Target, a polyketide cyclase/dehydrase/lipid transport protein from Naumannella halotolerans: MTDTVTDRIERSIDIDAPAEVVYSLVSRPGWWINADEVDPEPDLRTDGQLSTLRHPVWGEFEIRTVDQRPPAYIAFRWSSEPLSAVGADAETTLVEFFIEPIGVGVQLRVVESGFSALTKSADRITSHVEENTSGWESELAAARRYVLAAR

Starting design, a 90-residue minibinder: MSVEELIEKLIRLVKNAKENPVESREEFLKIVREDLPEAAGKYPEKVEELRRFLLEEIREEGEEGFLEDLAAGYRIFKRLKRTKRLLREQ

Co-folded model of the target and the binder:
């Protein structure tokens, strides 16, 4: 049996809401950095493509917005860690959000990729992927709760 | 308390670390050093792996505060959630 390093996370959730509403949430840089609930009033500062999120418990994060096609797609880069741990020149992964109509609602899908290009051992990449997979599962559920609560 | 209930308690302590840091640190350490090993029962390897990680993350702090290094708090939060999910999947 051959162990392979996973380069990619893909998770999705169905949300009974219009694409524009889901996009208004997922287009916020770093909306997924929270304590199990989407923050309605994040401390977020944006200068061009670079955003800094100041979370009172987890610290400061840099997120770069790298592409968007509203309301169907937006992409970011981040390091998965606060600045205090990694600094401003940290290696990043790509985070893509896809919003696809499905009958009365949408499928929100996240893809995070580029883990194999990080300067880490294979074991550390595997741990990183596993932690972020669990994170995306809970954060997609948090996004759904947030969007539906606004109805 | 079960391992899962203890993990939930650790998550709450980490999320609320700034509210009562001395008391939260004391309770965190009691859970990690004493309660988790006692409750490990059928999950000894996963519990020991978690305990080692948590003690290492806390070891570099002094005794005055709890998770003043916010990066450690975030790493602990992510690991606790991952472990909780893995325990549910057996």
């Amino acid at each position: 049996m051959t162990d392979t390093v996973t380069d990619r996370i893909e998770r999705s959730i169905d949300i009974d809401a219009p694409a524009e509403v889901v996009y208004s949430l997922v287009s916020r840089p770093g909306w997924w950095i929270n304590a199990d609930e989407v923050d309605p009033e994040p401390d977020l500062r944006t200068d061009g493509q670079l955003s800094t999120l100041r979370h009172p418990v987890w610290g400061e994060f840099e997120i770069r917005t790298v592409d968007q096609r509203p309301p169907a797609y937006i992409a970011f880069r981040w390091s998965s860690e606060p600045l205090s741990a990694v600094g401003a020149d940290a290696e990043t992964t790509l985070v893509e959000f896809f919003i696809e109509p499905i009958g009365v609602g949408v499928q929100l899908r996240v893809v995070e990729s580029g883990f194999s290009a990080l300067t880490k051992s294979a074991d550390r990449i595997t741990s990183h992927v596993e932690e972020n997979t669990s994170g995306w599962e809970s954060e997609l559920a948090a996004a759904r709760r947030y969007v539906l609560a606004a109805r | 308390m079960s391992v899962e209930e203890l993990i939930e308690k650790l998550i709450r302590l980490v999320k609320n670390a700034k509210e009562n840091p001395v008391e939260s640190r004391e309770e965190f350490l009691k859970i990690v050093r004493e309660d988790l090993p006692e409750a490990a029962g059928k999950y000894p390897e996963k519990v020991e792996e978690l305990r080692r990680f948590l003690l290492e993350e806390i070891r570099e702090e002094g005794e005055e505060g709890f998770l003043e290094d916010l990066a450690a708090g975030y790493r602990i939060f992510k690991r606790l959630k991952r472990t909780k999910r893995l325990l549910r999947e057996q």

The target's site combined a loop-and-strand region, including Ala35, Asp36, Trp58 and Phe61, with a polar helix bearing Glu130, Glu131, Ser134 and Glu137. The binder met it with helices 1 and 4, setting hydrophobic side chains around Trp58 and lysines and arginines opposite the acidic residues. All structures and binding outcomes described here were computed, and none was measured. Each trial edited the best design so far, called the incumbent.

## Trial 1: K18I and K78G

Together, K18I and K78G were predicted to be very damaging. The binder's Lys18, in helix 1, had hydrogen-bonded to the backbone of target Pro56, and its Lys78, in helix 4, to that of Ser80. Neither isoleucine nor glycine has a side chain that can donate such a bond, and glycine can also destabilize a helix. The model could not place this variant reliably, and the edits' separate effects remained unknown. Both were discarded.

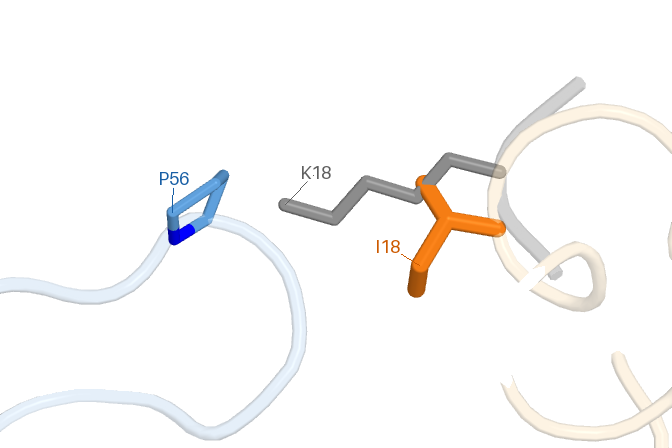
The K18I edit near target Pro56, with the old side chain in gray, the new one in orange and target residues in blue. These views use one predicted model apiece and draw its polar contacts as dashes; some don't hold up in repeat predictions, and the text doesn't count them.

## Trial 2: L70S and G73F

Computed binding went up with L70S and G73F, both in helix 4. The binder's Leu70 had rested against target Val57, Trp58 and Gly59, whereas serine made no lasting contact. One turn along, Gly73 had only grazed Trp58, but phenylalanine lay against both Val57 and Trp58. The binder's Tyr74 also reached target Trp78, and its Ala71 traded Pro82 for Ser84. The new ring may have taken over the leucine's job of covering the loop, though neither edit was tested alone. This design became the incumbent.

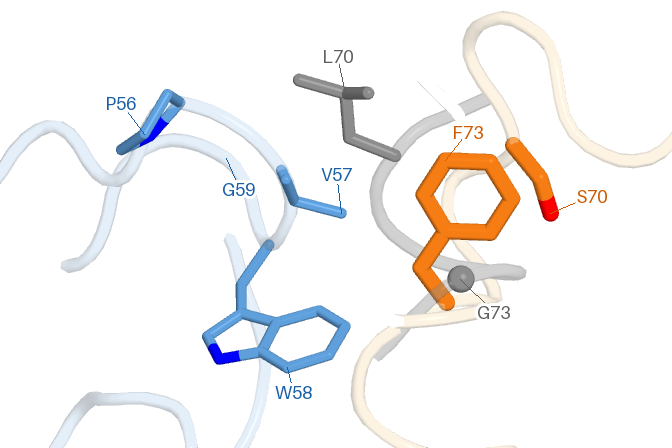
The L70S and G73F edits beside target Pro56, Val57, Trp58 and Gly59.

## Trial 3: R79L

The predicted effect of R79L was negative. Arg79, on the binder's helix 4, had formed a salt bridge with target Glu131, which leucine hardly reached. Replacing a charged partner with a shorter, nonpolar one probably cost a useful attraction to this acidic helix. Arg79 stayed.

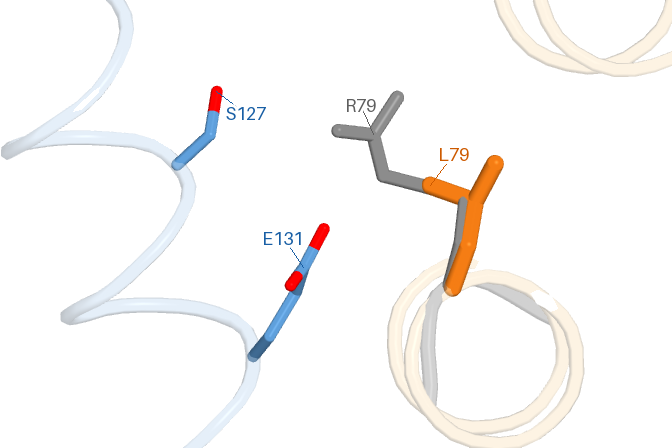
The R79L edit near target Ser127 and Glu131.

## Trial 4: F77L and R85S

With F77L and R85S, the design was much less likely to bind, by the model. In helix 4, the binder's Phe77 had sat against target Ala35 and Trp58. Its Arg85 had paired with target Glu137, while also lying near the like charge of target Arg11. The edits removed an aromatic ring and a salt bridge at once, and no dependable bound arrangement emerged to show which mattered more. The incumbent was kept.

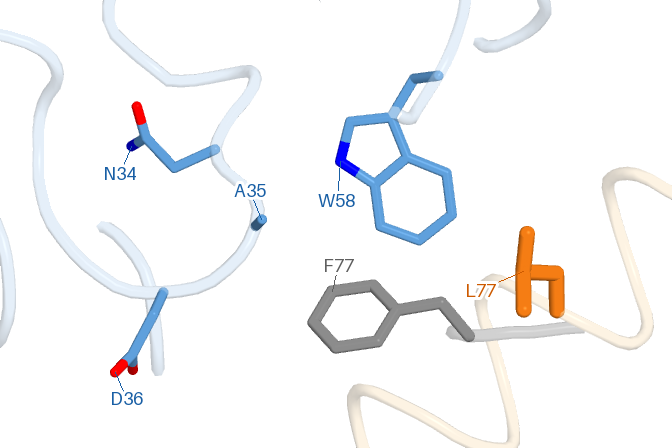
The F77L edit among target Asn34, Ala35, Asp36 and Trp58.

## Trial 5: F77R

On its own, F77R was predicted to be very harmful. It put a flexible, charged side chain where the binder's ring had met target Ala35 and Trp58. Arginine might in principle pair with nearby target Asp36, but the model found no convincing way to seat the binder. The ring's nonpolar surface seemed hard to replace, and Phe77 was retained.

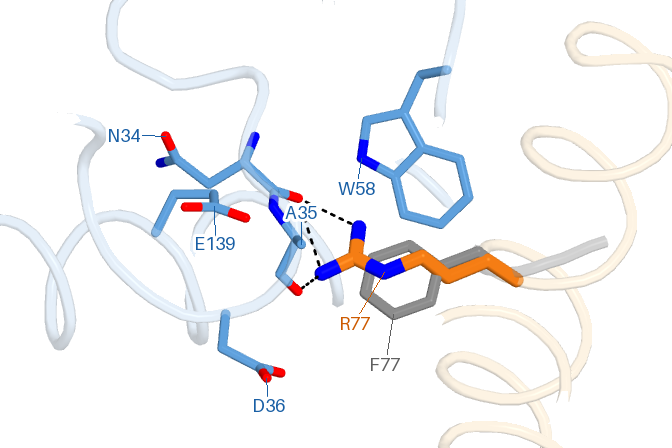
The F77R edit with target Ala35, Asp36 and Trp58 nearby.

## Trial 6: K15W and R85Q

Computed binding fell sharply with K15W and R85Q. The binder's Lys15, in helix 1, had lain along target Ala35 and Trp58, a space that may suit a slender chain better than bulky tryptophan. Glutamine at binder position 85 lacked the charge for the salt bridge to target Glu137. The predicted complex was too uncertain to test either explanation, and neither edit was kept.

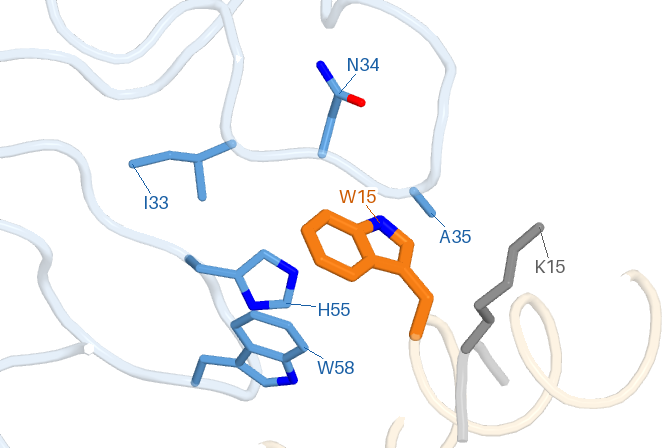
The K15W edit near target Ile33, Ala35, His55 and Trp58.

## Trial 7: Y74L

Y74L was predicted to be harmful. From helix 4, the binder's Tyr74 had touched target Ile33, Trp58, Phe61 and Trp78, and the smaller leucine kept only Trp58 and Phe61. Binder Lys15 also lost contact with Trp58, and Lys78 lost its bond to the Ser80 backbone. New contacts, from binder Phe77 to target Asp36 and from Arg85 to Ser134, evidently did not compensate. Leucine probably filled this aromatic hollow less well, and Tyr74 remained.

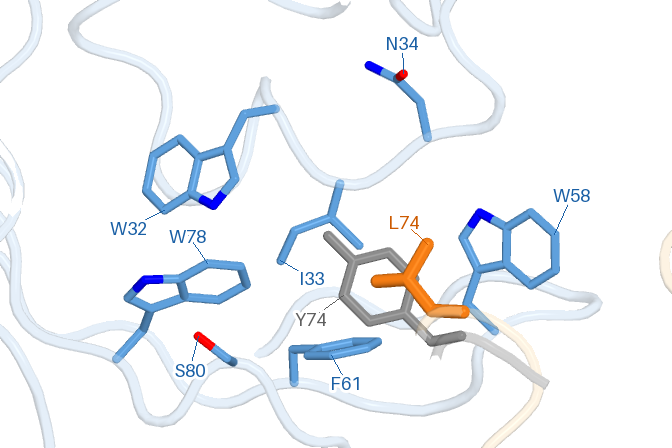
The Y74L edit among target Ile33, Trp58, Phe61, Trp78 and Ser80.

## Trial 8: F77L

Made alone, F77L had a strongly negative predicted effect. The binder's contacts from Phe77 to target Ala35 and Trp58 gave way to a complex the model could not settle on. This edit was therefore enough to produce a loss like that in trial 4, which left the effect of R85S unknown. Since leucine is also hydrophobic, the position appeared to need the size or flat shape of a ring. The incumbent stood.

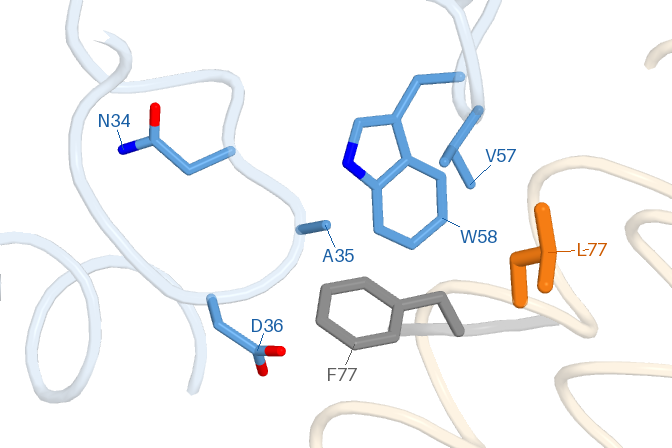
The F77L edit beside target Ala35, Asp36, Val57 and Trp58.

## Trial 9: F77Y and R82N

The pair F77Y and R82N was predicted to be advantageous. Tyrosine preserved the binder's ring against target Ala35 and Trp58. Farther along helix 4, Asn82 gave up arginine's salt bridge to target Glu130, but stayed against Glu130 and Glu131 and added a hydrogen bond to Ser134. Binder Arg85 gained a bond to Ser134 as well. A short amide may have fitted the target helix more closely, although the credit could not be divided between the edits. Both entered the incumbent.

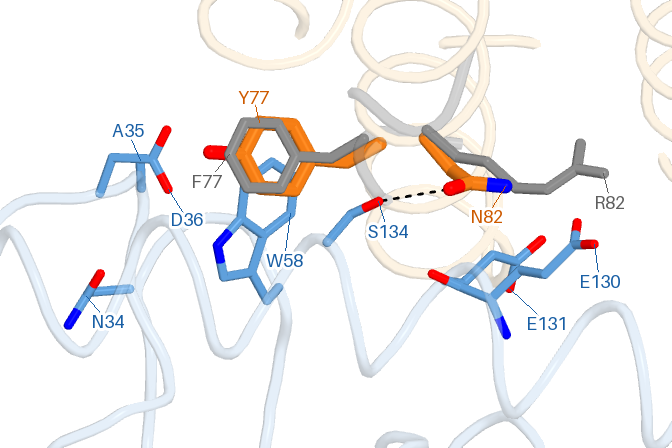
The R82N and F77Y edits with target Ala35, Asp36, Trp58, Glu130, Glu131 and Ser134.

## Trial 10: Y74V

Y74V sent computed binding steeply down. The binder's Tyr74 had bridged target Trp58 and Phe61; valine lost Phe61 and touched Trp58 and Pro82 instead. Binder Lys78 gained contact with target Glu131, but Lys15 again came away from Trp58. Valine is smaller than leucine and less suited to a helix, either of which might explain its larger predicted cost. The edit was dropped.

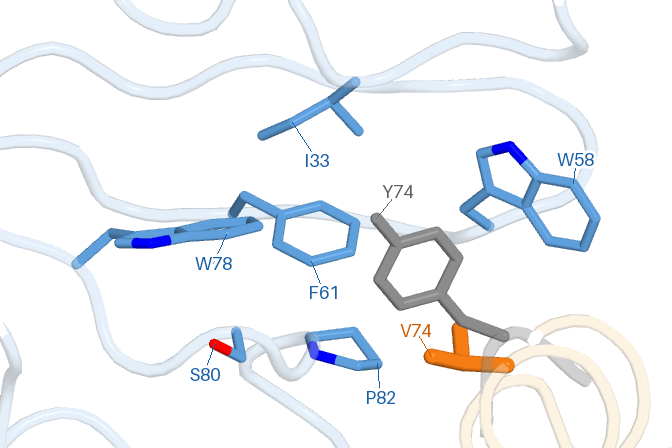
The Y74V edit near target Trp58, Phe61, Trp78 and Pro82.

## Trial 11: Y77R

The model judged the design far less likely to bind after Y77R. Here arginine did form a salt bridge with target Asp36 and still touched Trp58, but it lost tyrosine's contact with Ala35. Elsewhere, binder Ser70 reached Trp58 and Lys78 reached Glu131, while Lys15 left Trp58 and Arg75 lost its salt bridge to target Glu81. The new charge pair was apparently a poor substitute for an aromatic ring, and Tyr77 stayed.

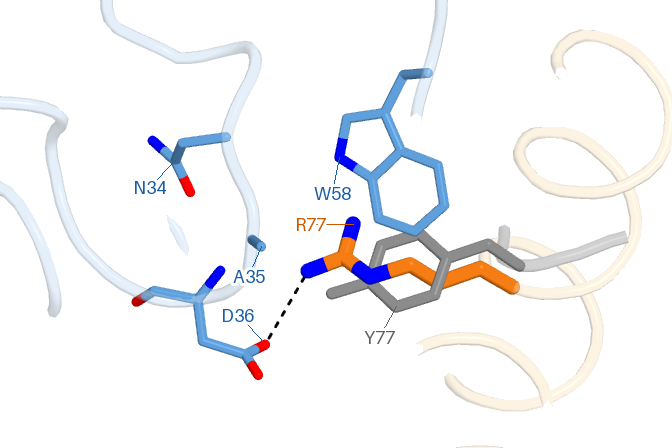
The Y77R edit among target Asn34, Ala35, Asp36 and Trp58.

## Trial 12: E89K

E89K was predicted to be harmless, with no clear benefit. Near the end of the binder's helix 4, Glu89 had sat close to the like charge of target Glu137. Lysine removed that potential repulsion but formed no stable contact, perhaps because charges at an exposed edge are screened by water. The incumbent kept Glu89.

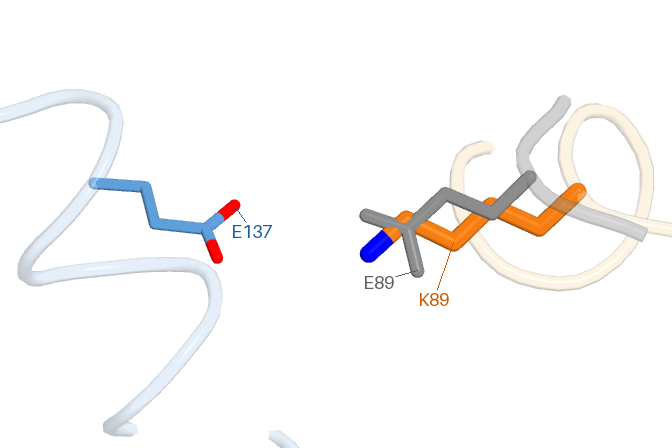
The E89K edit near target Glu137.

## Trial 13: Y74K and N82L

The combination of Y74K and N82L was predicted to be severely damaging. Lysine brought a charge to the binder position that had met target Trp58 and Phe61, while leucine could not reproduce Asn82's hydrogen bond to target Ser134. Either mismatch could have contributed, but the model gave no trustworthy placement to examine. Both edits were set aside.

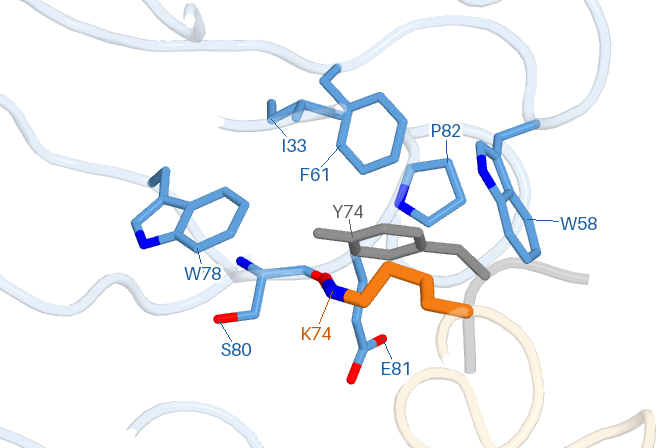
The Y74K edit among target Ile33, Trp58, Phe61 and Trp78.

## Trial 14: F73R

F73R was predicted to be helpful. Like phenylalanine, the binder's arginine lay against target Val57 and Trp58, and it added a hydrogen bond to the Val57 backbone. Binder Ser70, Ala71 and Lys78 gained contacts with target Trp58, Pro82 and Glu131, respectively, although Arg75 lost its pairing with Glu81. Arginine probably suited this spot because its long stem covered the loop while its tip reached a backbone oxygen. This variant became the incumbent.

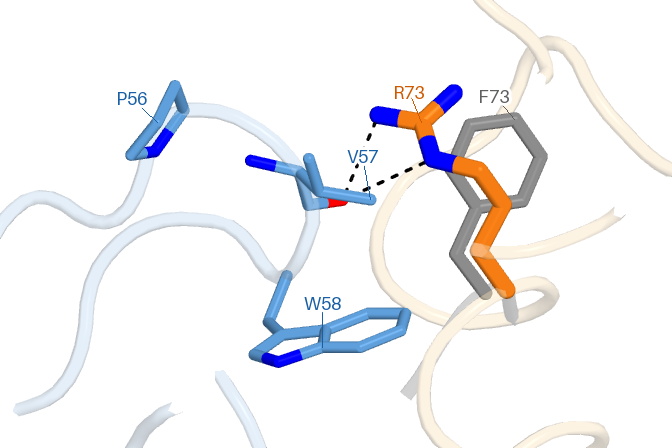
The F73R edit beside target Pro56, Val57 and Trp58.

## Trial 15: Y74W and R85L

Y74W and R85L were predicted to be tolerated, leaving computed binding about level. The binder's tryptophan kept target Trp58 and Phe61, added Ile33 and Pro82, and hydrogen-bonded to the Ser80 backbone. Leucine touched target Ser134 and Glu137 but lost arginine's bond to Ser134, and binder Ala71 came away from Pro82. Gains and losses may have cancelled, or both edits may have been neutral. Neither was adopted.

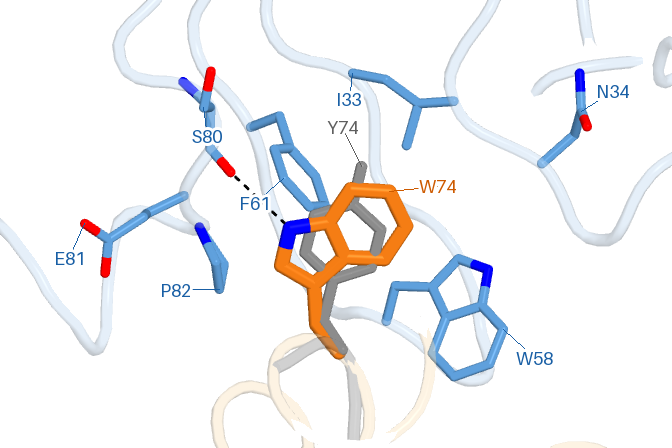
The Y74W edit among target Ile33, Trp58, Phe61, Ser80 and Pro82.

## The final design and what the target favored

The best design came from trial 14 and differed from the start by L70S, G73R, F77Y and R82N. It was far more likely to bind, by the model, and its interface was predicted with confidence.

Final sequence: MSVEELIEKLIRLVKNAKENPVESREEFLKIVREDLPEAAGKYPEKVEELRRFLLEEIREEGEEGFLEDSAARYRIYKRLKNTKRLLREQ

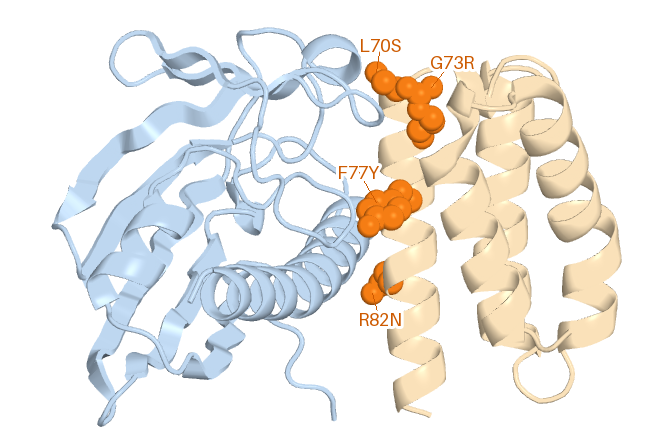
The whole final complex, with the target in pale blue, the binder in pale orange and side chains that differ from the start as orange spheres.

The predictions favored aromatic rings at binder positions 74 and 77, around target Trp58. Position 74 did well with tyrosine, which also reached Phe61, and accepted tryptophan alongside R85L. Position 77 accepted phenylalanine or tyrosine, whose hydroxyl could explain its hydrogen bond to target Asp36 in the final model. At position 73, a long hydrogen-bond donor was preferred, with a small serine accommodated at 70.

Along the target's polar helix, the predictions favored binder Arg79 opposite Glu131 and, together with Tyr77, Asn82 bonding to Ser134. Binder Lys15 against Trp58, and Lys18 and Lys78 bonding to the target backbone, looked worth preserving, though they were edited only in pairs. Lys81, bonded to target Asp36 and Ser138, went untested, and reversing the charge at 89 brought no predicted gain.

The substitutions to avoid, by these predictions, were leucine or valine at 74, leucine or arginine at 77, and leucine at 79. Polar contacts seemed most useful when they were added while the cover around target Trp58 stayed intact.